The target, a secreted protein from Actinomycetes (possibly one domain of it): MNTELVSRTGTVPEQMIPTSPGDVLEGAVEYALAAVRPSERLDEVSNARQAEESLVDALRRTEPSADDALEQAVACAEAAAEHLRYGEFQEARLLLVAARGQLVRSHTRRR

The starting design, a 65-residue minibinder: SIPFENFTEEDFKEYRRRFGDSRETRRELYEKIAELSASDDPADRERLRELIELLKEIQRELRAQ

Modelled complex:
Amino acid sequence: MNTELVSRTGTVPEQMIPTSPGDVLEGAVEYALAAVRPSERLDEVSNARQAEESLVDALRRTEPSADDALEQAVACAEAAAEHLRYGEFQEARLLLVAARGQLVRSHTRRR
Amino acid sequence: SIPFENFTEEDFKEYRRRFGDSRETRRELYEKIAELSASDDPADRERLRELIELLKEIQRELRAQ
């Protein structure tokens, strides 16, 4: 059993563990969901652009995979980013919810 | 569900027209995608795959404009 105690003796943070491709996209999807929930603020357009940029960057870093759930999440996130670009937040939100659902499935089906 | 092997370019154009020509039609498609994404039912999983392929085609067509 490789315990975390060995890593702890060096006080090295466990944040150094490798991140799966879906983890980066999951973070961007959650960020974008938070960005599109606030309504009617003057910051809304700026927040949406930041969310779009975050999604695009995460999508770029997500490798092609044989995992259907991950690939479906990628497709939904790509479509959501397009809708954010045009200010279509209701559509983007639905696609981000779908992407999150597939990312959860991909995470739990790790094999 | 649509026969996957015989899904023609005309079938895609009809689906795109119905689901991609208006914001309301696209929203209905996305609502279904979000609903199916939460289901563990194998039939819903298969239908979700089909709708995701339609989503990809719609996005590809929109980018070509």

The site is a helical surface of the target, with acidic E78, E82 and E91, nonpolar A79, L94, L95 and A98, and polar H83, Q102 and R105. The binder meets it mainly with helices 2 and 3. All replacements are in the binder, and residues numbered 68 or higher are the target's. Every structure and every verdict on binding here comes from computed prediction rather than measurement. Each trial modifies the best design so far, called the parent sequence.

## Trial 1

Q: With S to D at position 37, A to W at position 38 and S to E at position 39, does the variant outperform the parent sequence?

A: No, it is predicted to underperform badly. In the parent, S37 on helix 2 rests against target A98, and the backbones of S37 and S39 hydrogen-bond to target R105. The variant has no reliable placement, so its contacts are unknown.

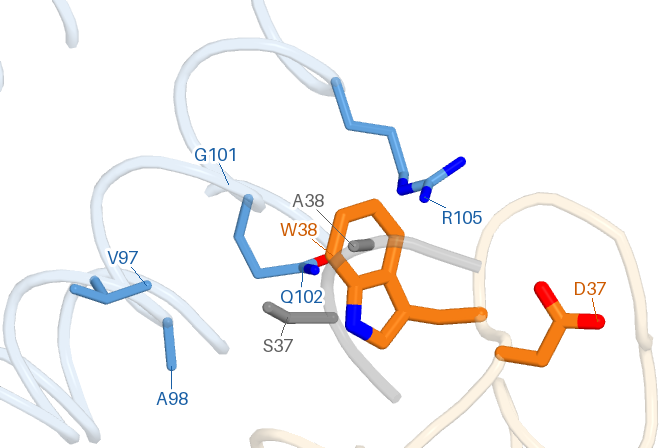
S to D at position 37 and A to W at position 38, overlaid on the parent's pose, with old side chains gray, new ones orange and target A98, Q102 and R105 blue. Throughout, dashed lines are the polar contacts of just the one model drawn; the text follows the consensus of the predictions, so the two can differ.

## Trial 2

Q: Do Y to L at position 30 and A to W at position 34 compromise binding?

A: Yes, predicted binding is severely compromised. Y30, on helix 2, hydrogen-bonds to target H83 and lies against E91, L94 and L95. Leucine cannot make that bond, and tryptophan may crowd the surface near target V97, but no dependable complex emerges to confirm either.

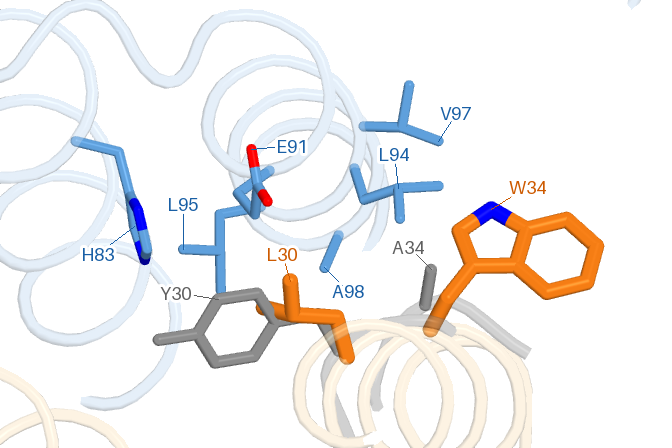
Y to L at position 30 and A to W at position 34, with target H83, L94 and V97.

## Trial 3

Q: Which way does affinity move with Y to R at position 30, E to S at position 31 and R to S at position 45?

A: Sharply downward, in the prediction. The aromatic ring goes, as do the long side chains that reach target L94 and R105. Lost packing is a plausible cause, though the variant's position on the target is uncertain.

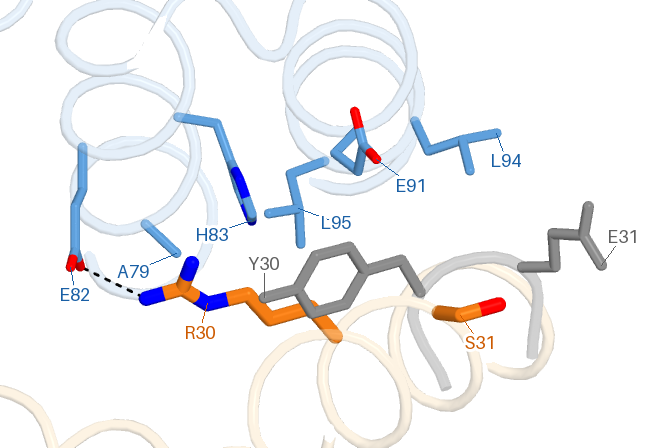
Y to R at position 30 and E to S at position 31, with target H83, E91 and L94.

## Trial 4

Q: Would R to Q at position 45 and L to M at position 55 make a stronger or weaker candidate?

A: Neither; predicted binding seems equivalent, and the parent stays. On helix 3, glutamine removes a positive charge beside target R105 and hydrogen-bonds to it. Methionine keeps leucine's contacts with target A79 and L95 but loses C76. Gains and losses may cancel.

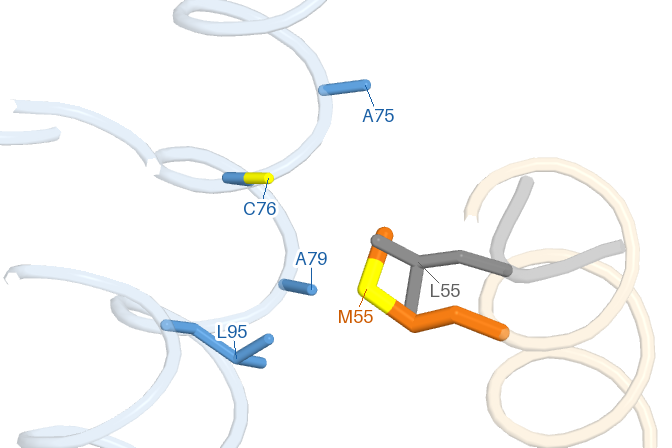
L to M at position 55, with target C76, A79 and L95.

## Trial 5

Q: Do I to L at position 2, F to L at position 7 and Q to R at position 59 leave binding better or worse?

A: Better, as computed, and all three carry forward. Q59 on helix 3 touches target A79; arginine keeps this, reaches E78 and forms a salt bridge with E82, although binder L55 loses packing. Charge pairing may explain the gain, but the two loop replacements, which lack steady target contacts, could also contribute.

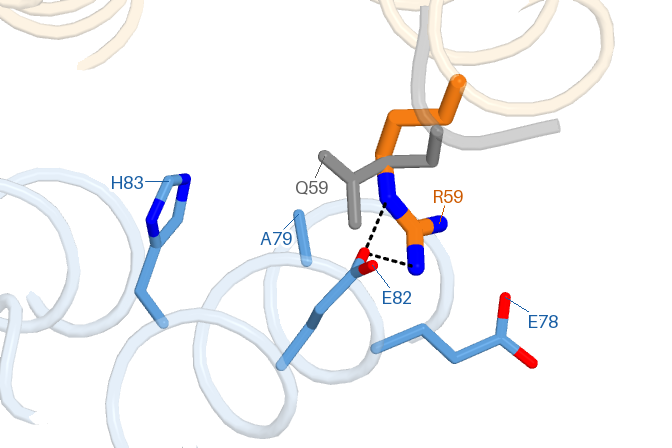
Q to R at position 59, with target E78, A79 and E82.

## Trial 6

Q: Do E to L at position 31, S to F at position 37 and R to Y at position 59 weaken binding?

A: Yes, predicted binding falls greatly, with no trustworthy pose. Tyrosine cannot form the salt bridge to target E82, and phenylalanine may be too large for serine's place against target A98.

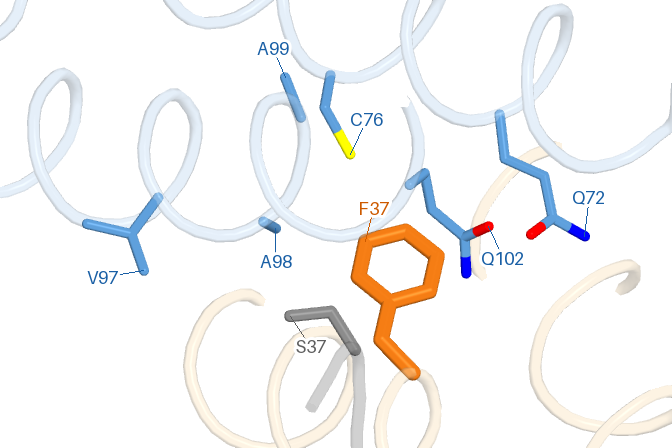
S to F at position 37, with target V97, A98 and Q102.

## Trial 7

Q: Does a variant with Y to W at position 30, E to M at position 31 and R to F at position 59 outperform the parent sequence?

A: No, it is expected to bind far worse. W30 still hydrogen-bonds to target H83 but no longer packs against it, and M31 keeps the L94 contact. F59 touches target E82 without pairing with its charge, which may be part of the cost.

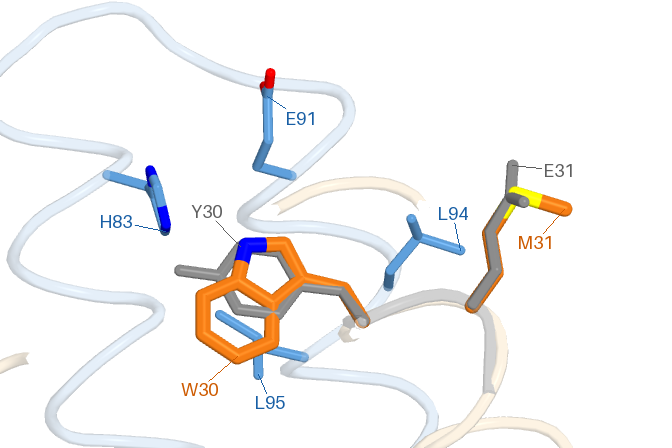
Y to W at position 30 and E to M at position 31, with target H83 and L94.

## Trial 8

Q: Is binding compromised by R to K at position 23 and R to T at position 47?

A: No, modelled binding strengthens, and both join the parent sequence. R23 on helix 2 has a salt bridge with target E91, which lysine only grazes. Position 47 on helix 3 has no lasting target contact either way. The contacts do not explain this gain.

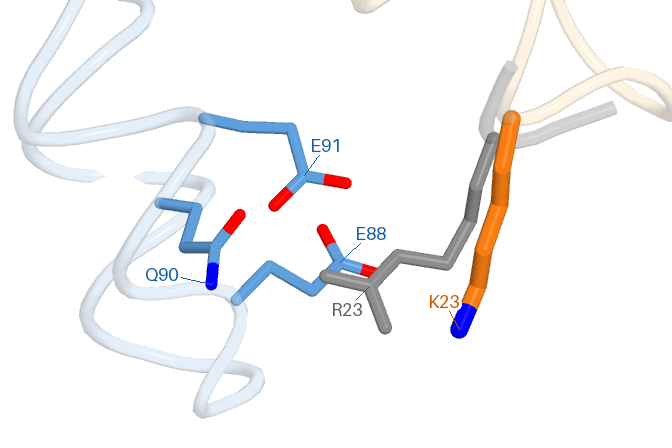
R to K at position 23, with target E88, Q90 and E91.

## Trial 9

Q: Where does affinity go with R to Q at position 26 and E to N at position 31?

A: Downward, by prediction. Q26 brushes target H83 and E91, while N31 still meets L94. Farther away, binder S37 loses its backbone bond to target Q102 and D40 its salt bridge to R105, perhaps outweighing new bridges to target E88 and E91.

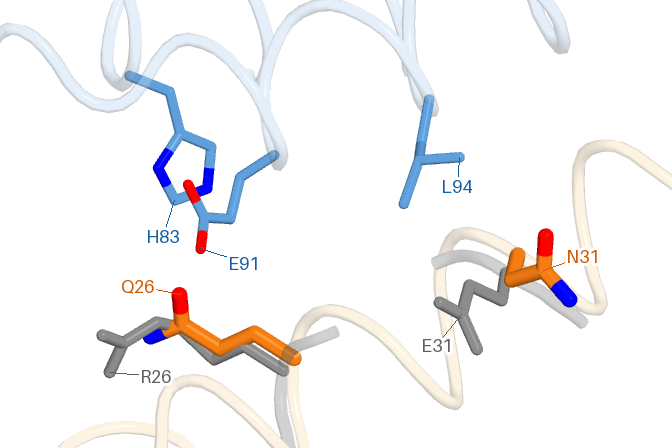
R to Q at position 26 and E to N at position 31, with target H83, E91 and L94.

## Trial 10

Q: Is the candidate stronger or weaker with R to E at position 26 and L to P at position 55?

A: Much weaker, the prediction suggests. E26 brings negative charge near target E91. Proline gives up leucine's light contact with target A79 and L95 and may distort helix 3, where R59 loses its salt bridge.

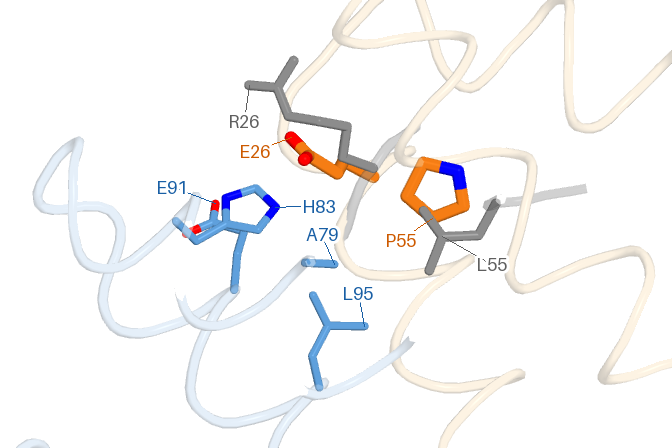
R to E at position 26 and L to P at position 55, with target A79, E91 and L95.

## Trial 11

Q: Is binding better or worse after R to P at position 26 and Y to F at position 30?

A: Far worse, as modelled, and the binder cannot be placed with confidence. Phenylalanine lacks the hydroxyl for bonding to target H83, while proline may disrupt helix 2. Either could be responsible.

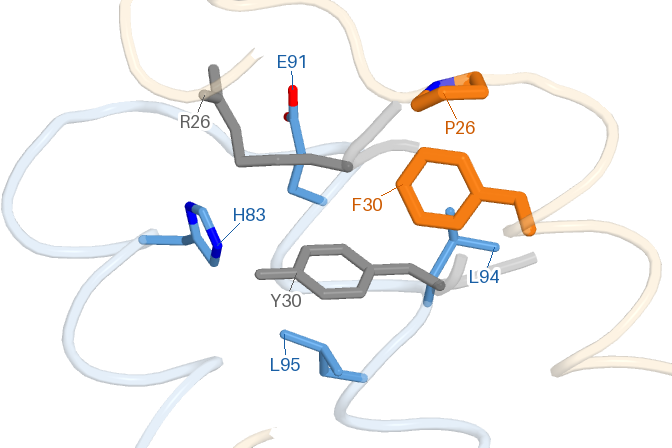
R to P at position 26 and Y to F at position 30, overlaid on the parent's pose, with target H83, E91 and L94.

## Trial 12

Q: Is binding weakened by N to K at position 6, F to I at position 12 and R to Q at position 45?

A: Yes, it is predicted to weaken. Q45 hydrogen-bonds to target Q102 and R105, as in trial 4, while S37 loses its bond to Q102. Positions 6 and 12 have no steady target contact, so any effect from them may act through the binder's fold.

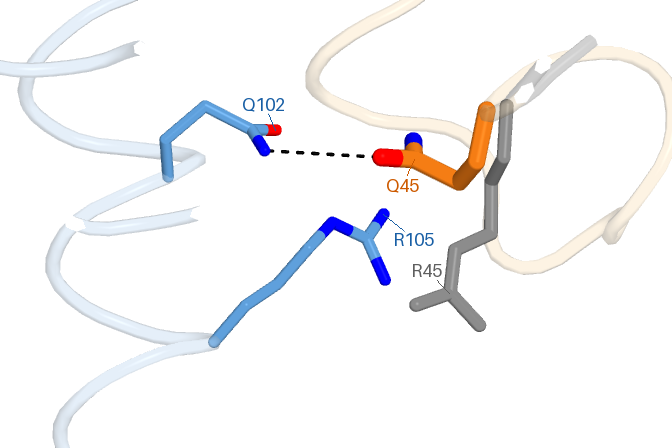
R to Q at position 45, with target Q102 and R105.

## Trial 13

Q: Do S to Q at position 39 and R to W at position 45 let the binder outperform its parent?

A: No, its computed binding falls far short. Tryptophan still lies against target R105, but the binder's loop loses both holds on that residue: the backbone bond from position 39 and the salt bridge from D40. Packing may be a poor substitute for these polar links.

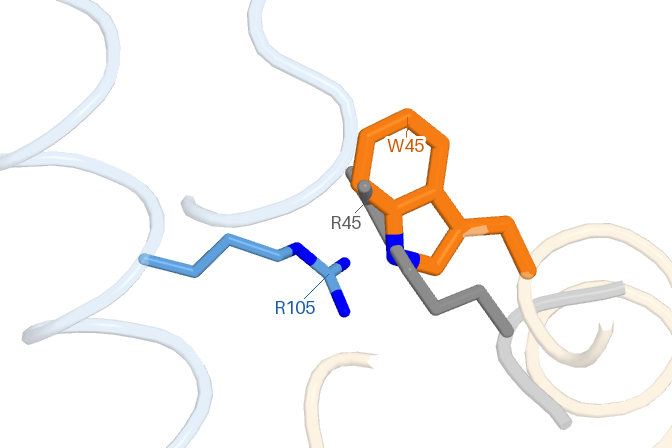
R to W at position 45, with target R105.

## Trial 14

Q: Do I to V at position 33 and L to M at position 48 compromise binding?

A: Yes, heavily, in the prediction. The smaller valine on helix 2 loses a faint contact with target C76. Methionine on helix 3 keeps target Q102 and adds A98. These modest shifts do not explain so large a drop.

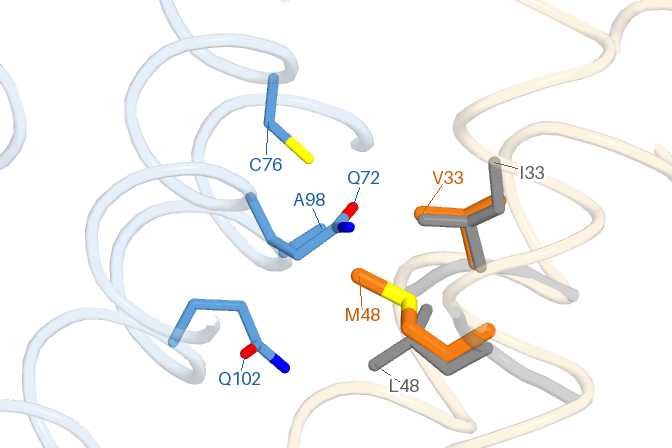
I to V at position 33 and L to M at position 48, with target C76, A98 and Q102.

## Trial 15

Q: Which way does affinity move with A to E at position 38, R to S at position 49 and R to E at position 59?

A: Predicted affinity drops steeply. Two salt bridges disappear, from R49 to target D68 and from R59 to target E82, and E38 hardly reaches the target. E59 gains a hydrogen bond to target H83, but its charge probably suits this acidic patch poorly.

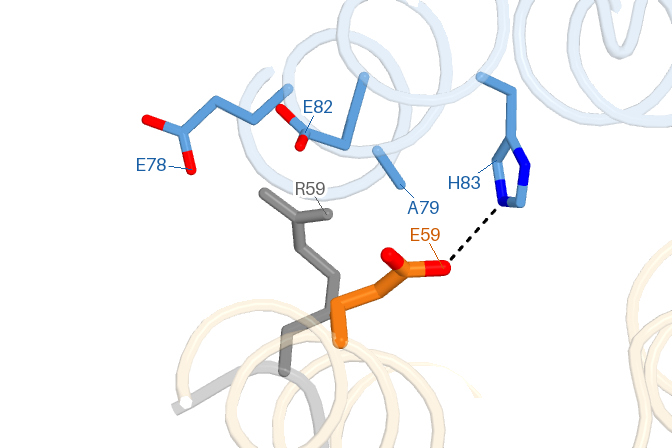
R to E at position 59, with target E78, E82 and H83.

## Trial 16

Q: Would R to E at position 45 and I to F at position 52 give a stronger or weaker candidate?

A: A far weaker one, as computed. E45 replaces a like-charge approach with salt bridges to target R105 and R109, and F52 adds Q102 to its Q72 and C76 contacts. However, binder S37, D40 and K56 each lose an interaction, so the bulkier ring may shift the fit.

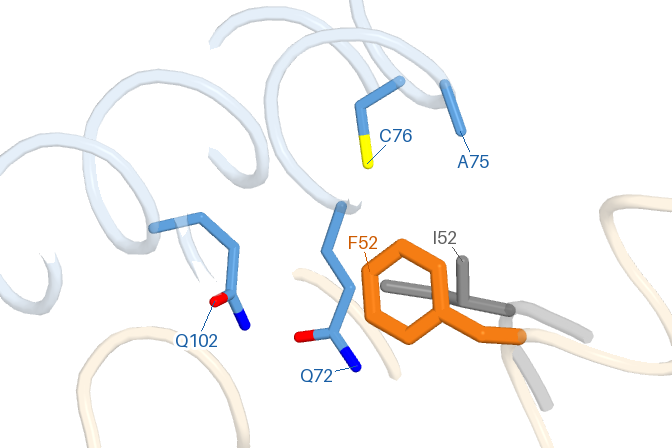
I to F at position 52, with target Q72, C76 and Q102.

## Trial 17

Q: Do R to L at position 27 and R to N at position 45 leave binding better or worse?

A: Neither; predicted binding looks about equal, so the parent stays. Leucine settles against target Q90, E91 and L94, a surface arginine only skims, and N45 hydrogen-bonds to R105. Contacts lost at binder S37, D40 and I52 may offset this.

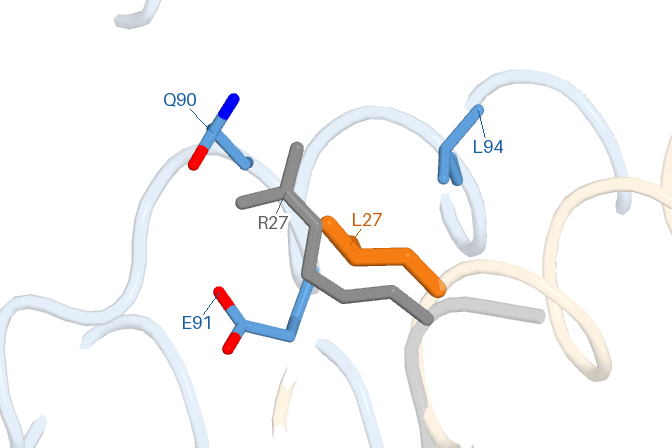
R to L at position 27, with target Q90, E91 and L94.

## Trial 18

Q: Do N to L at position 6 and R to L at position 59 weaken binding?

A: Yes, modelled binding is weaker. L59 touches target E78, A79 and E82 but cannot form a salt bridge, and position 6 stays off the interface. This again suggests that charge matters at position 59.

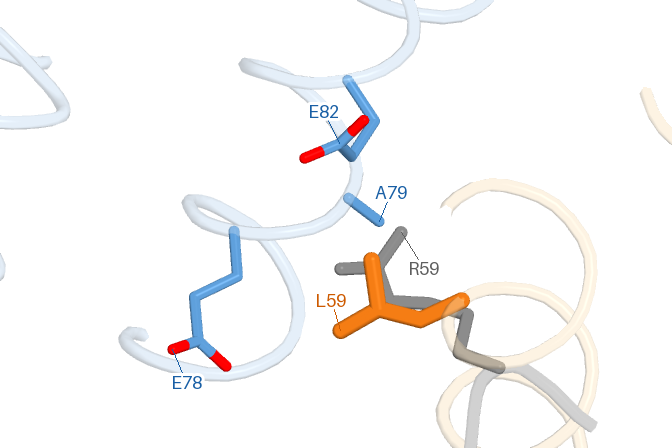
R to L at position 59, with target E78, A79 and E82.

## What the target wants

The best design comes from trial 8 and includes the replacements of trial 5: SLPFENLTEEDFKEYRRRFGDSKETRRELYEKIAELSASDDPADRETLRELIELLKEIRRELRAQ

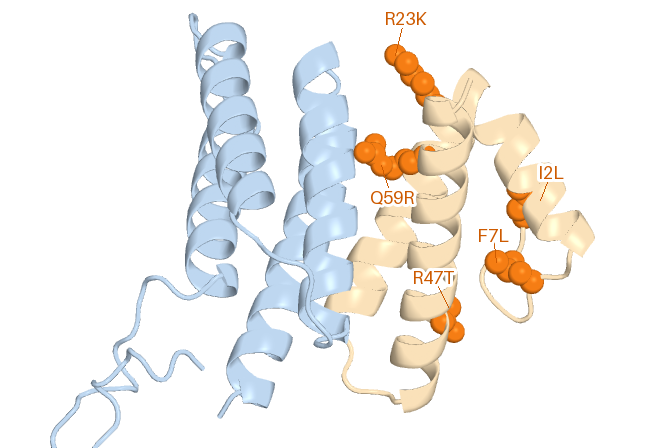
The final complex, with the target pale blue, the binder pale orange and side chains that differ from the start as orange spheres.

This design is predicted to bind better than the start, with a confidently modelled interface. No replacement is tested alone, so lessons about single positions are inferences.

On helix 2, the predictions favor tyrosine at position 30, bonding to target H83 and covering L94 and L95, with E31 against L94 and small residues at 34 and 37 facing V97 and A98. In the loop, S39 and acidic D40 hold target R105. On helix 3, they favor aliphatic L48 and I52 against target Q102, Q72 and C76, and arginines at 49 and 59 to pair with D68 and E82. Position 45 appears to tolerate glutamine or asparagine as well as arginine.

The predictions argue against prolines in the interface helices, bulky aromatics at positions 34, 37, 45 and 52, and giving up the positive charge at position 59.